# Fitting a minibinder to a Spirosoma acetyltransferase

A surface that mixes charged helices, polar loops and exposed hydrophobic side chains poses a chemical problem: a binder must cover the greasy parts while replacing the hydrogen bonds that polar groups made with water. Here that surface belonged to a GCN5-related N-acetyltransferase from Spirosoma, and the binder had 71 residues.

Target sequence: MRNTNFRSSNYSLYQFEQQDWMALKRIRLEALRLEPALFGSSLEENARLPDTSWQERLAAHNRAYFGLFLPDGDCIGLSAVTQQINLANSVVLIASYIKKQHRGQGLSKLFYDARIEWAKQHGYAKAIVSHRDTNLVSRAASQRAGFQFTHLTERVWPDGTRSNEWFYELIL

Starting binder: RELPALEIFMTKSQFERLLEQASDSKPLRATLEAARRANAGSKSDIVDVEITAEQYRNFSPEDIALLQRQL

Backbone model:
């Protein structure tokens, strides 16, 4: 894992590298186990995915995954940034998760800062993020990170309901 | 042959839910339906969805958000 120099209190943020796919798998499956209502797939389904599924997520050079770690090496959060190929010089912020007992401490800012810095270092001009209209925590976090609302679209969500997805952008 | 811009492994059950969540977006839905046909004879529970750079460029930001949530 690569140290990012982003820190808060005892938390340190690292970038996953290709050899770290097992650690990525662990935190992703833990997130599904602890917060099943937040995700559109089950722990059982994701646990059956082949090793190549997890390895491929880290193989792309136009994507980065970040983990948030305690000094003992416990990973308590995950987030990612990936190129949006159909928009010139744009990235999308995805896959954000922080363990419940570590929330409410402003730790999402570390993930936003790291992903934005990664995008700037790789020459991207814009970042995009979205969330379901009922996700007020994500709305507040993206607004605090300086993102501005652009549009909404209606979508059928994994629970079968139809509601809006809100989109935001940040010029880098 | 085009190089994949995105490769996603999922169970058949996850794949069918993804197809249902693909709105009336014709490019994404067409890509997923082609992947379903390509896997129709397979006994494996795992679907390998390969999306080319050309296909990806035709997707809306909303469809890309849906795909990226699978990651």
């Amino acid at each position: 894992m690569r140290n990012t120099n982003f820190r808060s209190s005892n938390y340190s943020l690292y970038q996953f590298e290709q050899q770290d796919w097992m650690a990525l798998k662990r935190i992703r499956l833990e997130a599904l186990r602890l917060e099943p209502a937040l995700f559109g797939s089950s722990l059982e389904e994701n646990a059956r995915l082949p090793d190549t599924s997890w390895q491929e997520r880290l193989a792309a050079h136009n994507r980065a995954y970040f983990g948030l770690f305690l000094p003992d090496g416990d990973c308590i959060g995950l987030s990612a940034v990936t190129q949006q190929i159909n928009l010139a010089n744009s990235v999308v912020l995805i896959a954000s998760y922080i363990k419940k007992q570590h929330r409410g401490q402003g730790l999402s800012k570390l993930f936003y800062d790291a992903r934005i810095e990664w995008a700037k270092q790789h020459g991207y001009a814009k970042a995009i993020v979205s969330h379901r209209d009922t996700n007020l925590v994500s709305r507040a976090a993206s607004q605090r990170a300086g993102f501005q609302f652009t549009h909404l679209t209606e979508r059928v969500w994994p629970d079968g309901t139809r509601s809006n997805e809100w989109f935001y952008e940040l010029i880098l | 042959r085009e190089l994949p811009a995105l490769e996603i492994f999922m169970t058949k059950s996850q794949f069918e839910r993804l197809l249902e969540q693909a709105s009336d977006s014709k490019p994404l839905r067409a890509t997923l339906e082609a992947a379903r046909r390509a896997n129709a004879g397979s006994k494996s529970d795992i679907v390998d969805v390969e999306i080319t750079a050309e296909q990806y460029r035709n997707f809306s930001p909303e469809d890309i958000a849906l795909l990226q949530r699978q990651l």

All structures and outcomes were model predictions, and experiments might show something different. Each trial edited the parent, meaning the best binder so far.

## Trial 1

Versus the parent, threonine 11 to aspartate, glutamine 14 to lysine and arginine 57 to threonine gave worse predicted binding. Binder Thr11 and Gln14 had rested against target Glu45, and binder Arg57 against target Ile85. The variant could not be placed reliably, so its contacts were unknown, but aspartate may have repelled Glu45. The parent stayed.

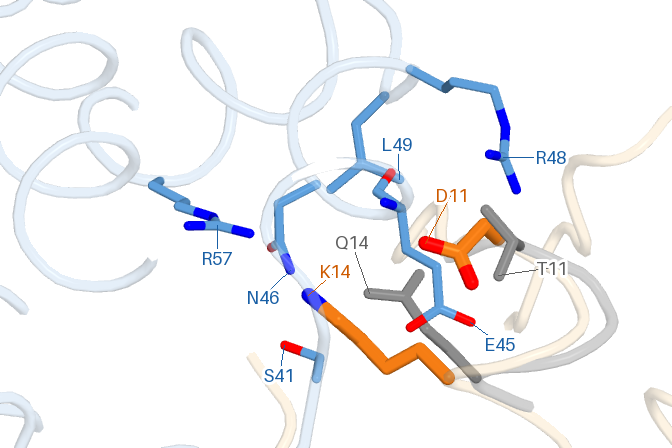
Glutamine 14 to lysine and threonine 11 to aspartate, overlaid on the parent's pose, with old side chains gray, new ones orange and target residues, including Ser41 and Glu45, blue. The close-ups each come from a single predicted structure, whose polar contacts are dashed; the text counts only contacts that most of the models share.

## Trial 2

For leucine 6, glutamate 7 and phenylalanine 9, each to tyrosine, the prediction was a setback. Binder Leu6 had grazed target Arg63, and binder Phe9 had covered target Pro50, Thr52 and Ser53. Replacing binder Glu7 removed a possible repulsion from target Glu56, yet no dependable arrangement emerged, and the edits were dropped.

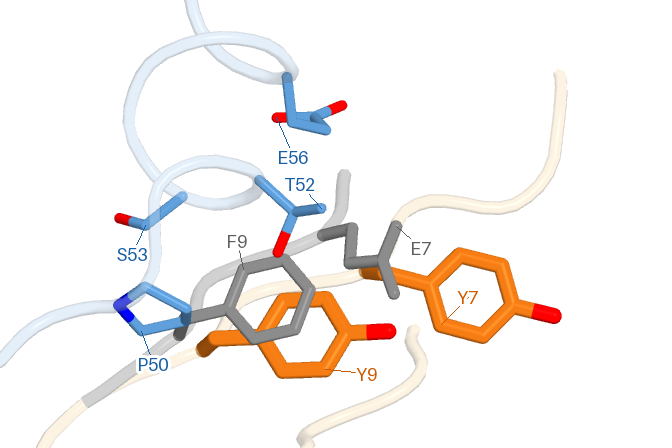
Phenylalanine 9 and glutamate 7 to tyrosine, overlaid on the parent's pose near target Pro50 and Glu56.

## Trial 3

Introduced together, phenylalanine 59 to tyrosine, glutamate 62 to glutamine and arginine 69 to tyrosine set modelled binding back. Binder Phe59 had hydrogen-bonded through its backbone to target Asn86. Binder Glu62 had hydrogen-bonded to target His151, and binder Arg69 had formed a salt bridge with target Glu165. Removing both charges may have mattered, but the variant's placement was uncertain. The parent stayed.

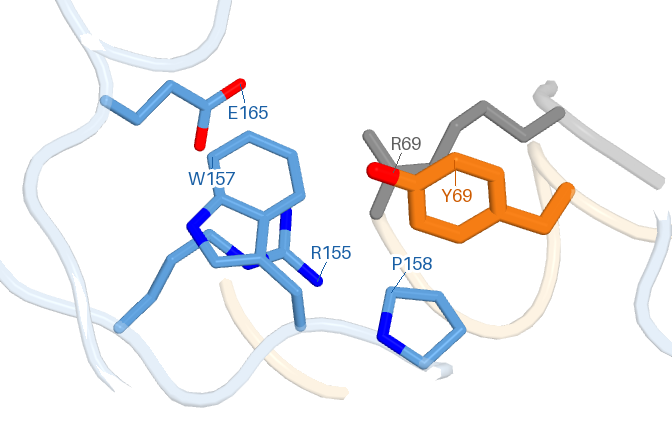
Arginine 69 to tyrosine, with target Arg155 and Glu165.

## Trial 4

The variant with alanine 5 to tyrosine, glutamate 7 to proline and aspartate 45 to tryptophan was predicted to lose affinity and was discarded. Binder Ala5 had brushed target Ile85, while binder Asp45 had paired with target Arg48. Tryptophan could not supply that salt bridge, and proline may have distorted the first strand, though no trustworthy complex showed this.

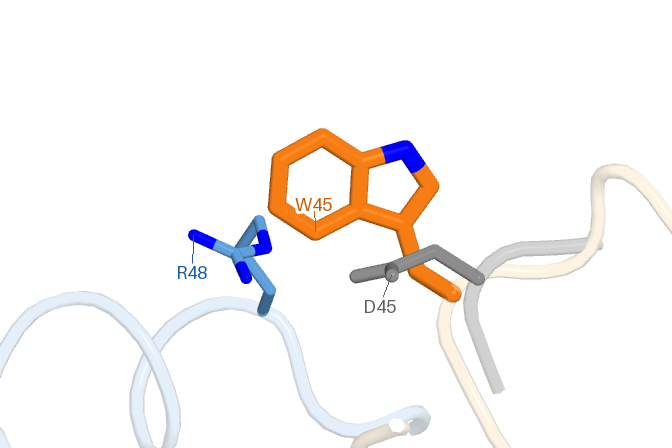
Aspartate 45 to tryptophan, overlaid on the parent's pose beside target Arg48.

## Trial 5

Compared with the parent, isoleucine 46 to leucine, alanine 65 to histidine and leucine 71 to tryptophan worsened computed binding. The original residues had respectively met target Pro50, Phe167, and both Arg63 and Ile94. The two new rings perhaps crowded the interface, but their positions were unresolved. The parent stayed.

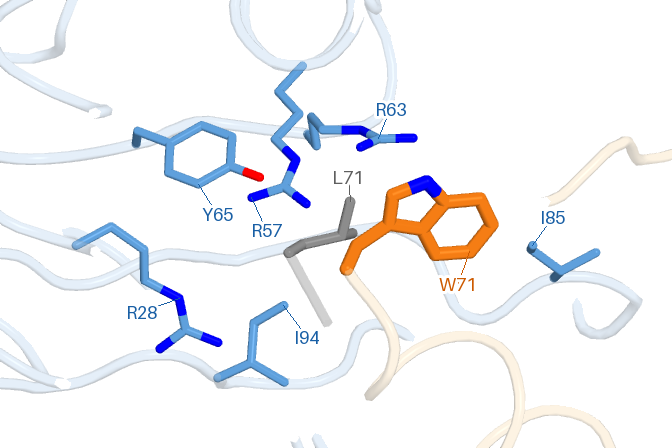
Leucine 71 to tryptophan, with target Arg63, Tyr65 and Ile94.

## Trial 6

For leucine 6 to phenylalanine, arginine 17 to glutamate, aspartate 45 to proline and leucine 71 to lysine, the computed verdict was a setback. The edits removed the salt-bridge partners of target Glu45 and Arg48, and put a charged side chain where leucine had touched target Ile94. Any of these might explain the lack of a settled complex. None was kept.

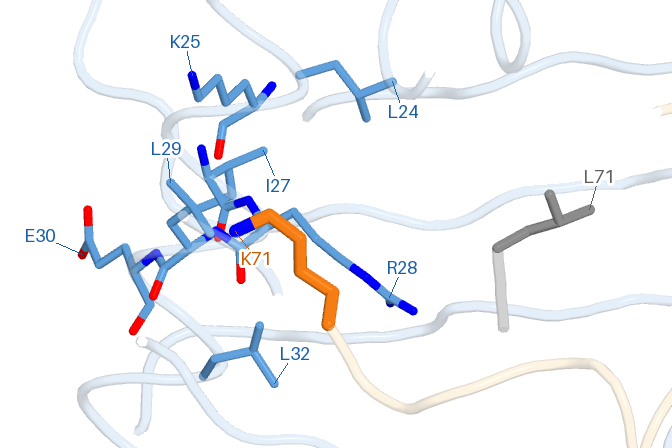
Leucine 71 to lysine, overlaid on the parent's pose, with target Arg28 and Leu32.

## Trial 7

Introduced into the parent, phenylalanine 9 to glutamine, threonine 11 to glutamate and glutamate 62 to tryptophan hurt predicted binding. An aromatic contact with target Pro50 was removed, an acid replaced a neighbor of target Glu45, and a bulky ring replaced the glutamate beside target His151. With the new geometry uncertain, the cause stayed open. The parent remained.

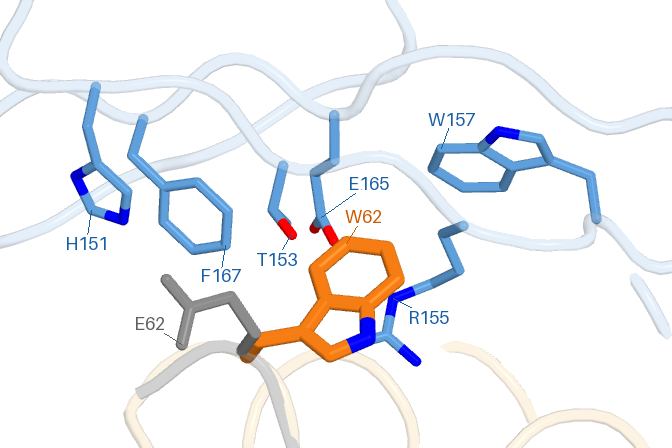
Glutamate 62 to tryptophan, overlaid on the parent's pose near target His151, Thr153 and Phe167.

## Trial 8

The variant with leucine 6 to phenylalanine, isoleucine 46 to glutamate and tyrosine 56 to glutamate was expected to lose affinity. Binder Ile46 and Tyr56 had covered target Pro50 and Ile85, nonpolar surfaces that probably offered carboxylates little in return for shedding water. The variant found no convincing fit and was set aside.

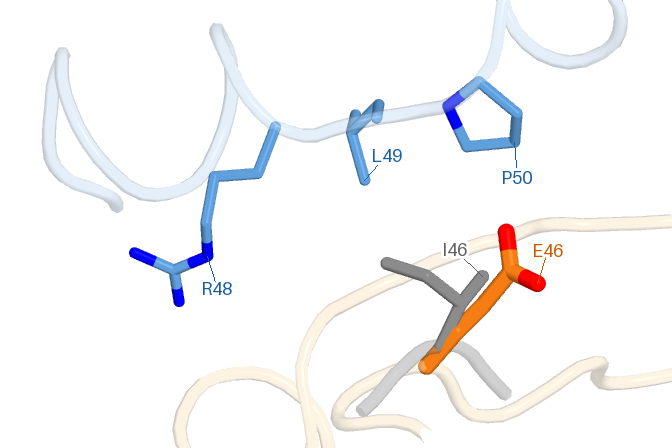
Isoleucine 46 to glutamate, overlaid on the parent's pose near target Leu49 and Pro50.

## Trial 9

Versus the parent, arginine 1 to proline, glutamate 2 to lysine and tyrosine 56 to glutamine gave far better predicted binding. The binder's first two residues had made no lasting contact. Now Pro1 lay against target Asn89, Gly123 and Tyr124, and the backbone of binder Lys2 hydrogen-bonded to target Gln83. Binder Gln56 kept tyrosine's contact with target Ile85, and its amide added a hydrogen bond to the backbone of target Asn86.

The whole binder shifted. Its Leu3 settled against target Gln83, Asn86 and Ala88, its Glu62 left target His151 and Thr153, and its Phe59 lost the bond to target Asn86. A broader grip on this target loop plausibly outweighed those losses, although no edit was tested alone. This variant became the parent.

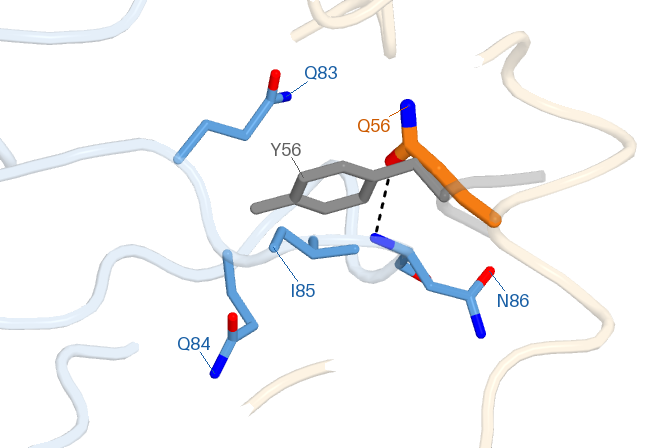
Tyrosine 56 to glutamine, with target Ile85 and Asn86.

## Trial 10

For phenylalanine 9 to tyrosine, glutamine 56 to arginine and arginine 69 to serine, the prediction was a large setback. Binder Tyr9 gained a hydrogen bond to target Glu56 but left target Ser53. Binder Arg56 bonded to the backbone of target Ile85 instead of Asn86. Binder Ser69 only skimmed target Gly40, where arginine had made a backbone hydrogen bond, and binder Ser13 lost its bond to target Glu45. The new bonds apparently did not repay the losses, and the parent stayed.

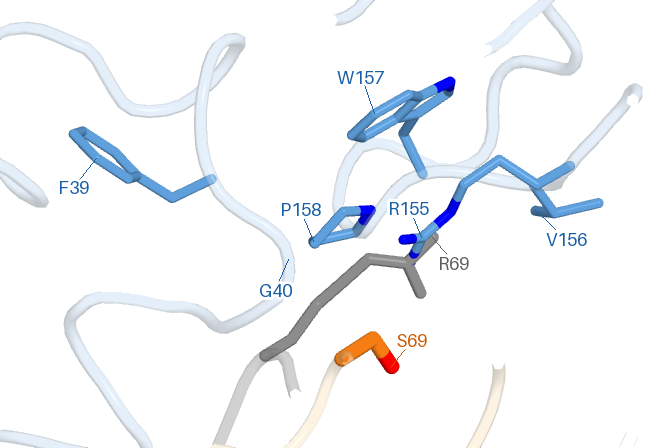
Arginine 69 to serine, with target Gly40, Arg155 and Pro158.

## Trial 11

Introduced together, proline 1 to asparagine, glutamate 62 to aspartate, leucine 67 to tyrosine and glutamine 68 to threonine set modelled binding far back. Binder Glu62 had been peripheral, but Pro1, Leu67 and Gln68 had engaged target Tyr124, Ile85 and Gln84, respectively. Disturbing them together may explain why no reliable complex formed. The edits were dropped.

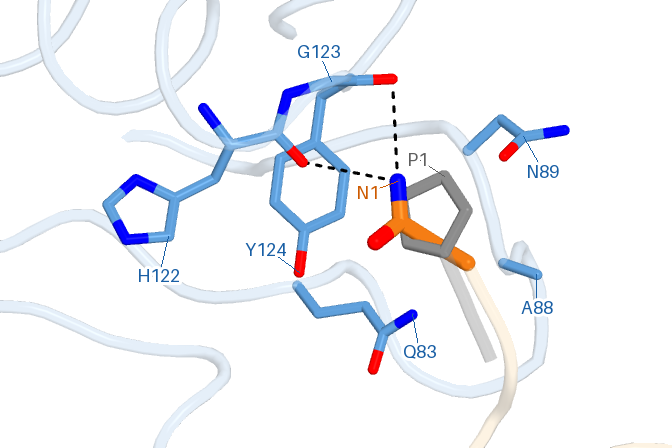
Proline 1 to asparagine, with target Asn89, Gly123 and Tyr124.

## Trial 12

The variant with phenylalanine 9 to threonine, isoleucine 64 to tyrosine and arginine 69 to threonine was predicted to lose much affinity. The old residues had respectively contacted target Ser53, Ile85 and Gly40, among others; the new contacts were indeterminate. Threonine perhaps covered too little at position 9 and, being beta-branched, suited the helix poorly at 69. The parent stayed.

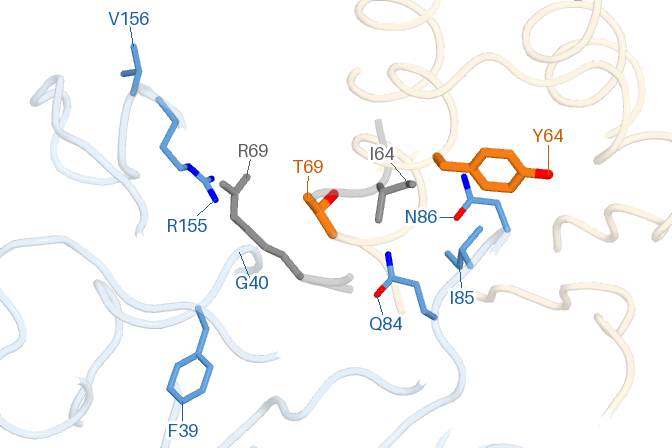
Arginine 69 to threonine and isoleucine 64 to tyrosine, with target Gly40 and Ile85.

## Trial 13

Against the parent, proline 4 to glutamine, arginine 17 to lysine, threonine 52 to lysine and arginine 69 to asparagine gave better computed binding. Where proline had made only glancing contact, binder Gln4 leaned on target Asn62 and bonded through its backbone to target Gln83. Binder Asn69 still touched target Gly40, without arginine's positive charge near target Arg155. Either change might have helped. Binder Lys17 gave up the salt bridge to target Glu45, and binder position 52 still made no steady contact. All four edits were carried forward.

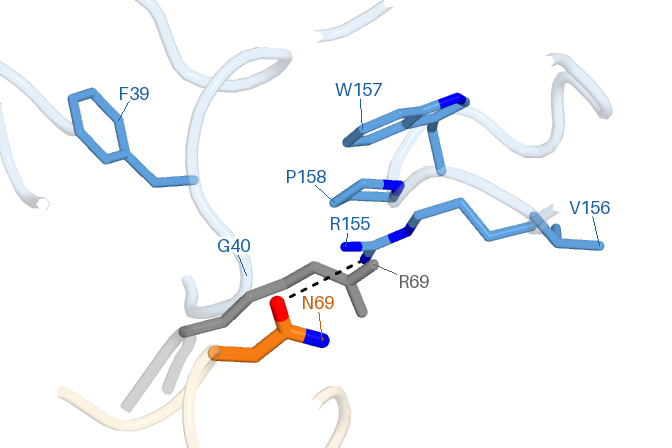
Arginine 69 to asparagine, with target Gly40 and Arg155.

## Trial 14

For proline 1 to asparagine, threonine 11 to tyrosine and serine 13 to arginine, the modelled result was a large setback. Binder Pro1 had sat against target Tyr124, and the hydroxyls of binder Thr11 and Ser13 had both bonded to target Glu45. Larger replacements may have spoiled those bonds, but the variant's position was too uncertain to tell. The parent remained.

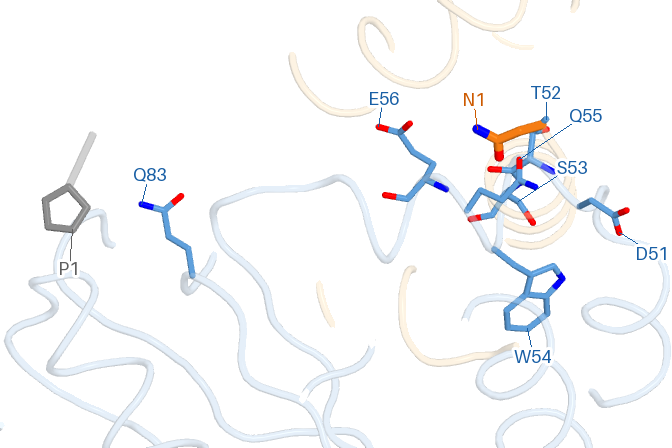
Proline 1 to asparagine, overlaid on the parent's pose, with target Ser53, Glu56 and Gln83.

## Trial 15

Introduced into the parent, isoleucine 64 to alanine, glutamine 68 to histidine and glutamine 70 to phenylalanine improved predicted binding. Binder His68 fitted against target Gln84, Ile85 and Val92, which glutamine had only brushed, and hydrogen-bonded to the Ile85 backbone. Binder position 64 traded target Ile85 for Asn86, perhaps making room, while binder Phe70 hardly reached target Arg57. Elsewhere, binder Leu3 and Phe59 gained contacts with target Leu87 and Ile85, though binder Gln56 lost its bonds to target Asn86. The three edits were kept.

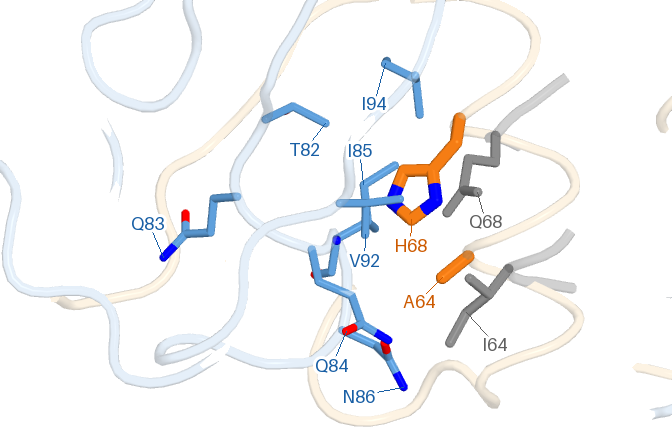
Glutamine 68 to histidine and isoleucine 64 to alanine, with target Gln84, Ile85, Asn86 and Val92.

## What the target asked of a binder

The trial 15 design was the best overall, with a confidently modelled interface and far better predicted binding than the start.

Final binder: PKLQALEIFMTKSQFEKLLEQASDSKPLRATLEAARRANAGSKSDIVDVEIKAEQQRNFSPEDAALLHNFL

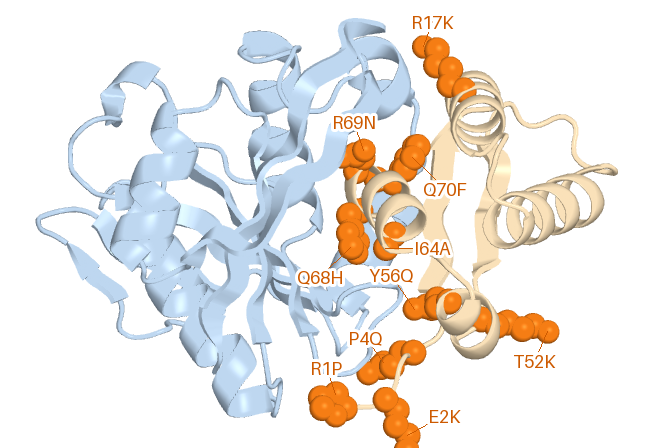
The final complex, with the target pale blue, the binder pale orange and side chains that differ from the start as orange spheres.

The predictions favored surrounding the target loop from Gln83 to Ala88. Hydrophobic binder residues Leu6, Phe59 and Leu67 gathered around target Ile85, joined by an amide at binder position 56 and a hydrogen-bonding ring at 68, with a small side chain at 64. At the binder's N-terminus, Leu3 and the Lys2 backbone held the same loop, while compact Pro1 met target Gly123 and Tyr124. At the other end, binder Leu71 met target Arg63 and Thr82.

Along the target's helices, the favored designs kept an aromatic at binder position 9, a hydrophobe at 46, small hydroxyl side chains at 11 and 13 for target Glu45, and an acid at 45 for target Arg48.

The predictions disfavored combinations containing acids at binder positions 11 or 46, asparagine at 1, or replacements for Phe9, Asp45 or Leu71. Because edits always came in groups, each single-position preference remained an inference.